Designing a nanobody against a bacterial LprI-like domain

The chemical problem here is a helical surface on which acids, bases and amides lie among leucines and aromatic rings. A binder has to cover the greasy parts without burying polar groups that lack a partner. The target is a bacterial lysozyme inhibitor LprI-like N-terminal domain-containing protein, and the binder is a nanobody. All structures and binding outcomes below come from a prediction model, and none is measured.

Target: MSSFRHVVIAGLMAAIVQPVLAADEGLSQTFATCMDQAGGVTPSMVECMNAETERQDVRLNKTYKDIMAGLSPERKKQLQEAQRLWLKYRKANCDFYYDPDGGTIARVSANDCFMSATAARAKELEAFKQQE

Starting nanobody: QVQLVESGGGLVQPGGSLRLSCAASGFPINWYHNYWVRQAPGKGPEWLSHMSISGGTIKYTDSVKGRFTISRDNAKNTLYLQMNSLKPDDTAVYYCVARAAHDLEELYWGQGTQVTVSS

Here is the predicted structure of the unmutated complex.
């Protein structure tokens, strides 16, 4: 069996799960180092995530601009509409994790959601750009 | 629901200080770029200060540089503006603004707090 039967150890298919999940989204080595240094301390972890989100926003915006520059007017409108909906979705989805009654774990989960969603969207748009 | 509520405005004499607060609800304030903007009667809006999502980039317009300080407390979900050496020309309604870090324009504005600097 492949992924289904052994995913129980979640984040162990080591070169595959932990570094693969990070590599799949394109999170930076700077983020990985920052999290290691944070040592599980919530304020420090959130700082790492905020800094990475800013880096991933730069990545996303650059890719979005590059794609838009090459699209016909009709296709520009389609992508812009999709991107506006994605921005609303990211906020709503990650707000769900930002439970005011959930303590420090909720803060970590919500910030991780926001960072990861941003990186995943950047990767998705990069894949579109590369298919030419 | 995104909501920004400013507080801390009031009447102050020239040379005085005020600290404005902007409490965010319905979203973490640190997911957006944060700004302070003021609008004096009969004038257009003046964008005073900017804090990036990470908090690592902070910018001020020349008219307030050295006198005003933007800060943010992510645990309290609150943005601040410390205003020192206030002048009558600083009299305005002060707004906090949250802006998505994307080229698409999505701005969230507070309702504003009045600052009046007068003898």
């Amino acid at each position: 069996m492949s992924s289904f039967r052994h995913v129980v150890i979640a984040g162990l298919m080591a070169a595959i799960v932990q570094p693969v999940l990070a590599a799949d989204e394109g999170l930076s080595q700077t983020f990985a180092t920052c999290m290691d240094q944070a040592g599980g301390v919530t304020p420090s972890m959130v700082e790492c995530m905020n800094a990475e989100t800013e880096r991933q926003d730069v990545r996303l915006n650059k890719t979005y601009k590059d794609i838009m520059a090459g699209l016909s007017p009709e296709r520009k409108k389609q992508l812009q509409e999709a991107q506006r909906l994605w921005l609303k979705y990211r906020k709503a989805n990650c707000d769900f994790y930002y439970d005011p009654d959930g303590g420090t774990i909720a803060r970590v989960s919500a910030n991780d959601c926001f960072m990861s969603a941003t990186a995943a969207r950047a990767k998705e748009l990069e894949a579109f750009k590369q298919q030419e | 629901q995104v909501q920004l509520v400013e507080s801390g405005g009031g009447l102050v004499q020239p040379g005085g200080s005020l600290r404005l607060s902007c409490a965010a609800s319905g979203f973490p304030i640190n997911w957006y770029h944060n700004y302070w903007v003021r609008q004096a009667p009969g004038k257009g809006p003046e964008w005073l200060s900017h804090m990036s999502i990470s908090g690592g980039t902070i910018k001020y317009t020349d008219s307030v540089k050295g006198r005003f300080t933007i800060s943010r407390d992510n645990a309290k979900n609150t943005l601040y503006l410390q205003m020192n050496s206030l002048k009558p020309d600083d009299t305005a309604v002060y707004y906090c603004v949250a802006r998505a870090a994307h080229d698409l324009e999505e701005l969230y504005w507070g309702q504003g707090t009045q600052v009046t600097v007068s003898s």

Numbering is sequential along each chain, not by an antibody scheme. Target residues are labelled as such; all others belong to the binder. Each variant is built on, and compared with, the best design so far, called the current lead.

1. G26A adds a methyl group to a CDR1 glycine that only grazes target K91 and D95. The G26A form is predicted to grip the target less tightly and is dropped. No reliable pose emerges, so the contacts offer no explanation.

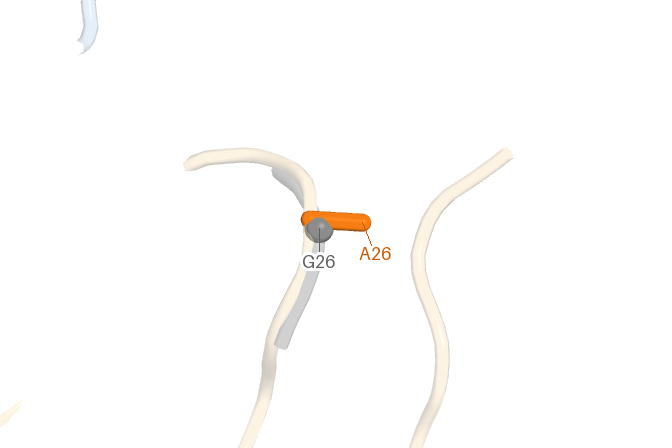
G26A overlaid on the earlier pose, with the old side chain gray, the new one orange and no target residue (blue in these close-ups) near enough to draw. Dashes in these pictures mark polar contacts in a single prediction; the text counts only contacts that most of the models share.

2. G55L replaces a CDR2 glycine that brushes target E54. Against the target, G55L makes for a better predicted binder and becomes the current lead. L55 packs against target E47 and hydrogen-bonds to it through a backbone group, while I53 gains contact with target N50. The longer reach plausibly helps, though S54 loses its packing on target E54.

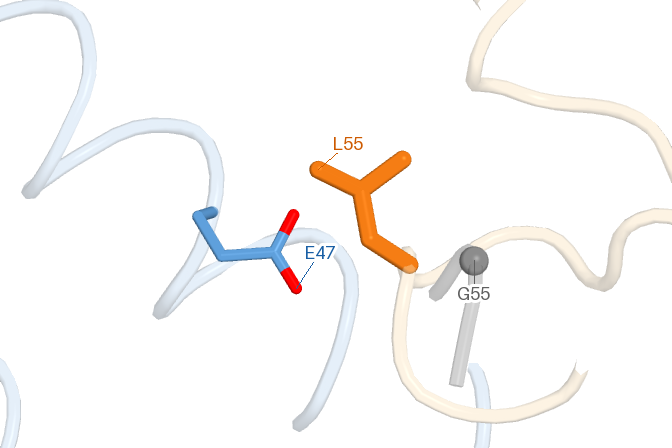
G55L beside target E47.

3. S52L removes a CDR2 hydroxyl that hydrogen-bonds to target E54. The thing to know about S52L is that it greatly weakens the modelled interaction, so it is discarded. The complex has no dependable pose. Leucine probably crowds the carboxylate while depriving it of a donor.

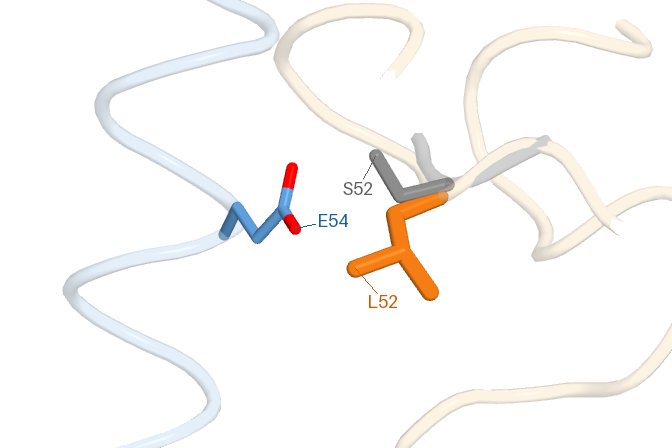
S52L overlaid on the earlier pose, with target E54.

4. F27L and Y32F change CDR1 together: F27 lightly touches target K91 and D95, and Y32 skims target K91. The modelled complex suggests that the pair loosens binding sharply, and neither edit is kept. No convincing pose is found, and the effects of the lost ring and the lost hydroxyl cannot be separated.

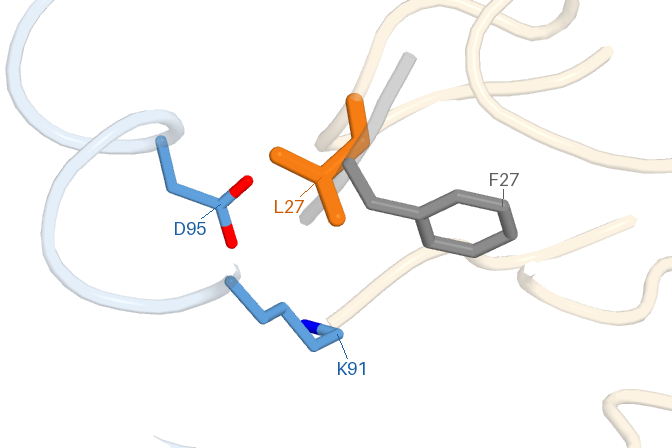
F27L, one edit of the pair, with target K91 and D95.

5. F27Q swaps the same ring, at the fringe of target K91 and D95, for a polar amide. The F27Q form is predicted to grip far less tightly and is set aside. Again the pose is uncertain. Since F27 has so little target contact in the current lead, its ring may serve mainly to hold CDR1 in shape.

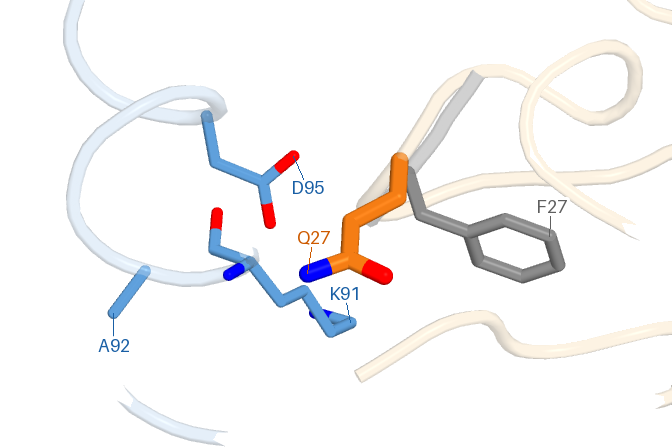
F27Q overlaid on the earlier pose, with target K91, A92 and D95.

6. H102S shrinks a CDR3 residue that packs against target L60, Y64, Q83 and L87 and hydrogen-bonds to that glutamine. Against the target, H102S makes for a much better predicted binder and joins G55L in the current lead. S102 hydrogen-bonds to target D57 and R90 and rests on target L60 and W86. H33 also gains a bond to target D57, although S54 loses one to target E54. The small hydroxyl probably lets CDR3 settle against charged groups that histidine did not engage.

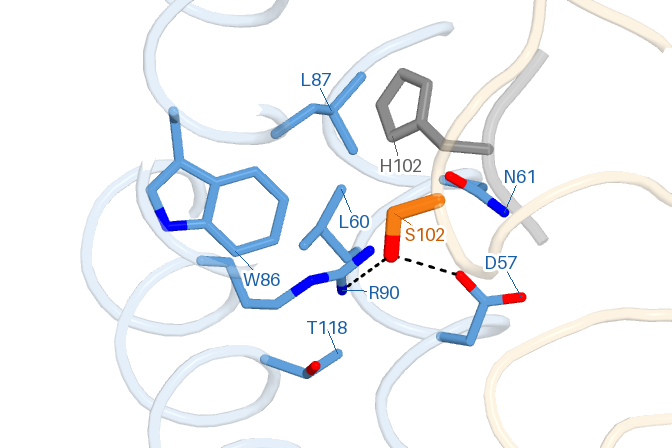
H102S among target D57, L60, W86 and R90.

7. N34L changes a CDR1 residue with no steady target contact, while L55G removes the leucine lying against target E47. The thing to know about this pair is that it greatly strengthens the predicted interaction. Both edits enter the current lead, undoing G55L. L34 still makes no steady contact, and G55 only brushes target E54. However, N30 and I53 now form backbone hydrogen bonds with target N50, and S54 regains its bond to target E54. L34 might steady the loops from within, but neither edit can be credited alone.

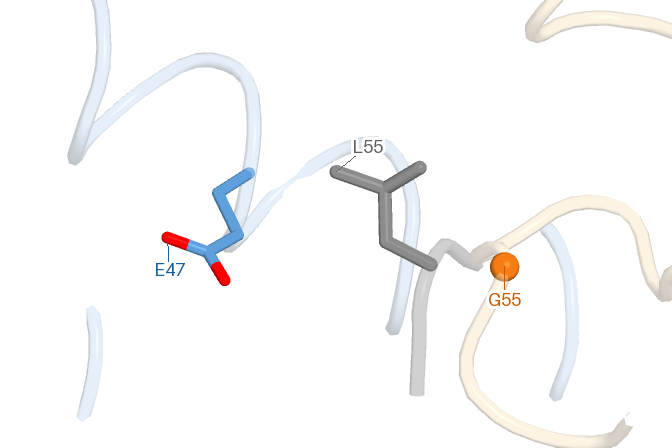
L55G, one edit of the pair, beside target E47.

8. E105F replaces a CDR3 glutamate that forms a salt bridge with target R84. The modelled complex suggests that E105F leaves binding about the same, and it is not adopted. F105 lies across target Q80, Q83, R84 and L87, so the new packing may roughly repay the lost charge pair.

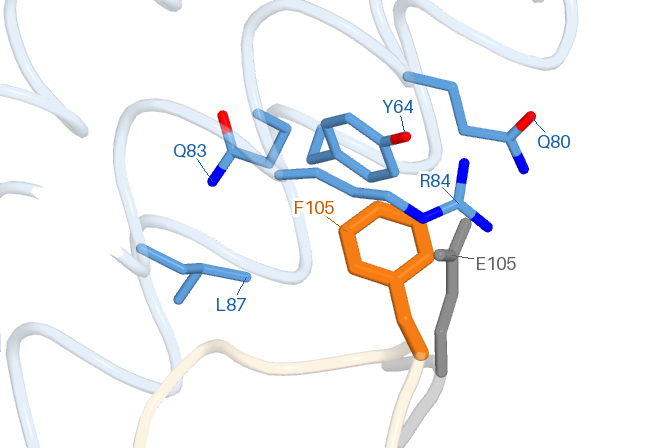
E105F with target Q80, Q83, R84 and L87.

9. N30R and I53Y enlarge residues in CDR1 and CDR2. N30 hydrogen-bonds to target N50 and N111; I53 packs on target D57 and makes backbone bonds with target N50 and E54. The doubly edited form is predicted to grip much less tightly and is rejected. R30 now touches target Y98, while Y53 meets target T53 and F114. The bonds from W31 to target N111 and from H33 to target D57 vanish. Added bulk likely displaces the polar network, though either edit could be responsible.

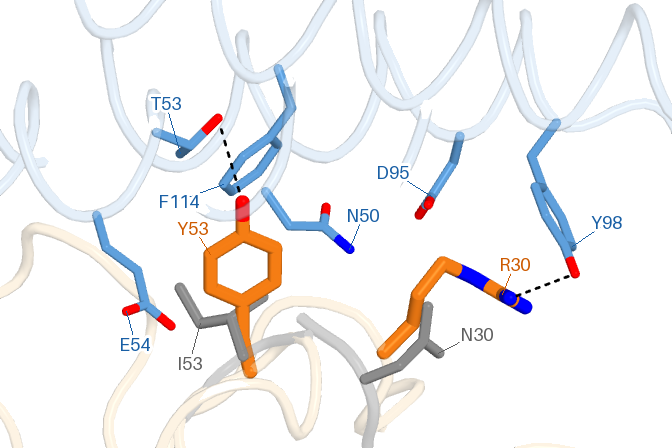
I53Y and N30R, with the old binder overlaid on the new pose, near target N50, T53, Y98 and F114.

10. S54L replaces a CDR2 serine that packs on target A51 and E54 and bonds to that glutamate through both backbone and side chain. Against the target, S54L makes for a far worse predicted binder, so serine stays. L54 keeps the packing and the backbone bond, but the hydroxyl bond is gone, as is the backbone bond from I53 to target E54. The carboxylate seems poorly served by a greasy neighbour.

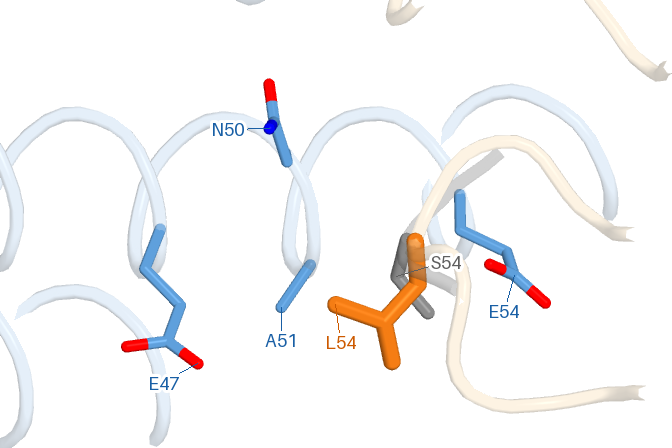
S54L with target N50, A51 and E54.

11. D103H changes a CDR3 aspartate resting on target L87. The thing to know about D103H is that it severely weakens the computed interaction, and it is not kept. H103 contacts target L60, N61, Y64 and Q83, much as the original H102 did, while A101 loses target D57, R90 and F114. A histidine in this patch may pull the loop out of its preferred register.

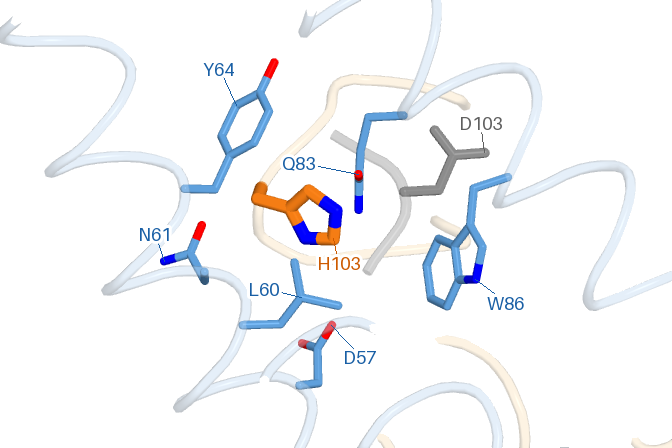
D103H, with the old binder overlaid on the new pose, near target L60, N61, Y64 and Q83.

12. I53L moves the side-chain branch of a CDR2 residue that packs on target D57 and makes backbone bonds with target N50 and E54. The modelled complex suggests that I53L hardly changes binding, so the current lead stands. L53 packs on target T53, E54 and D57 and keeps the backbone bond to the glutamate. Similar size and greasiness probably make it an even trade.

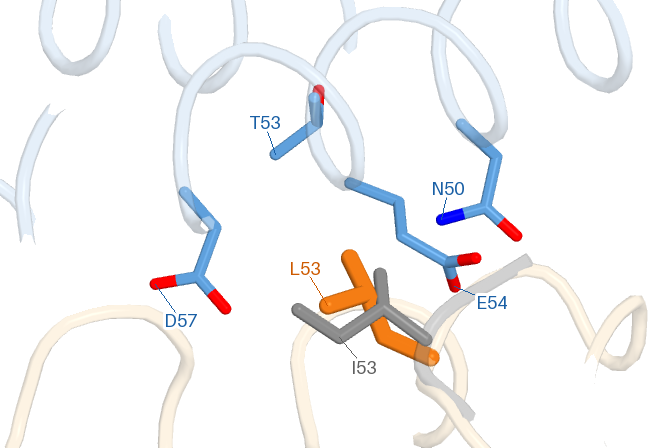
I53L with target N50, T53, E54 and D57.

13. G26A returns in a changed setting, where G26 makes a backbone hydrogen bond with target K91. The G26A form is predicted to grip about as tightly as the current lead and is not carried forward. A26 merely grazes target K91 and D95, so that bond looks dispensable. The contrast with variant 1 suggests that an edit's effect depends on the rest of the design.

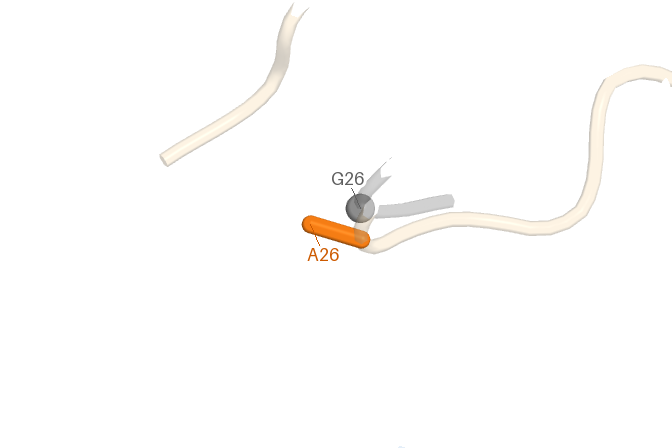
G26A, with no target residue near enough to draw.

14. S54K puts a positive charge in place of the serine that touches target A51 and hydrogen-bonds to target E54. Against the target, S54K makes for a worse predicted binder and is dropped. K54 does form a salt bridge with target E54, but target N50 loses its backbone bonds with N30 and I53 and its bond to framework R72, gaining only a different bond to N30. Lysine appears to suit the acid better than leucine does, yet both may be too large here.

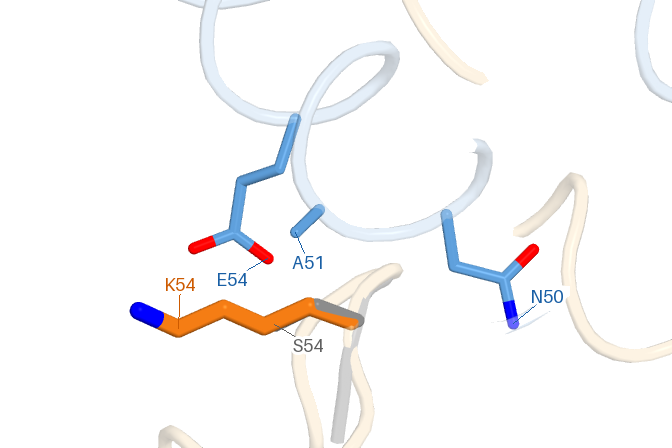
S54K with target N50, A51 and E54.

15. G55A adds a methyl group to the CDR2 glycine at the edge of target E54. The thing to know about G55A is that it leaves the predicted interaction essentially alone, so glycine is retained. A55 makes the same glancing contact, suggesting that there is room to spare.

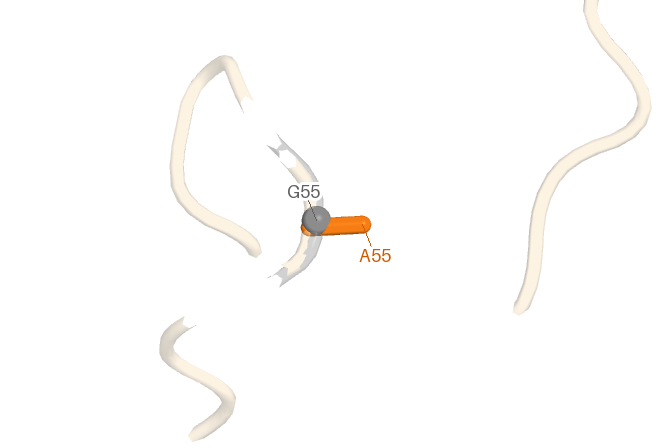
G55A, with no target residue near enough to draw.

The best design overall is variant 7, which differs from the start by N34L and H102S. It is predicted to bind far better than the starting nanobody, with a confidently modelled interface.

Final nanobody: QVQLVESGGGLVQPGGSLRLSCAASGFPINWYHLYWVRQAPGKGPEWLSHMSISGGTIKYTDSVKGRFTISRDNAKNTLYLQMNSLKPDDTAVYYCVARAASDLEELYWGQGTQVTVSS

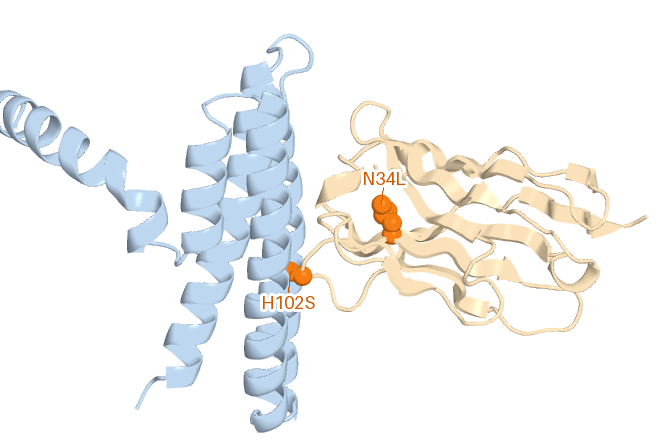
The final complex, with the target pale blue, the binder pale orange and the side chains that differ from the start as orange spheres.

So what does this target want? The predictions favor small hydroxyl side chains facing its acids: S52 and S54 at target E54, and S102, accompanied by H33, at target D57. Around them, N30 bonds to target N50 and N111, W31 covers target C94, A110 and F114, and L104 rests on target N61, Y64 and K65, although none of these three is edited on its own. The predictions also favor keeping the ring of F27 and the small A101 and D103 arrangement in CDR3, along with L34 in combination with G55.

There is modelled latitude for isoleucine or leucine at binder position 53, glycine or alanine at 55, and glutamate or phenylalanine at 105. The things to avoid are larger side chains at 52 and 54, histidine at 102 or 103, and N30R together with I53Y. In these models, a new salt bridge or extra packing rarely pays when it disturbs the hydrogen bonds around target N50, E54 and D57.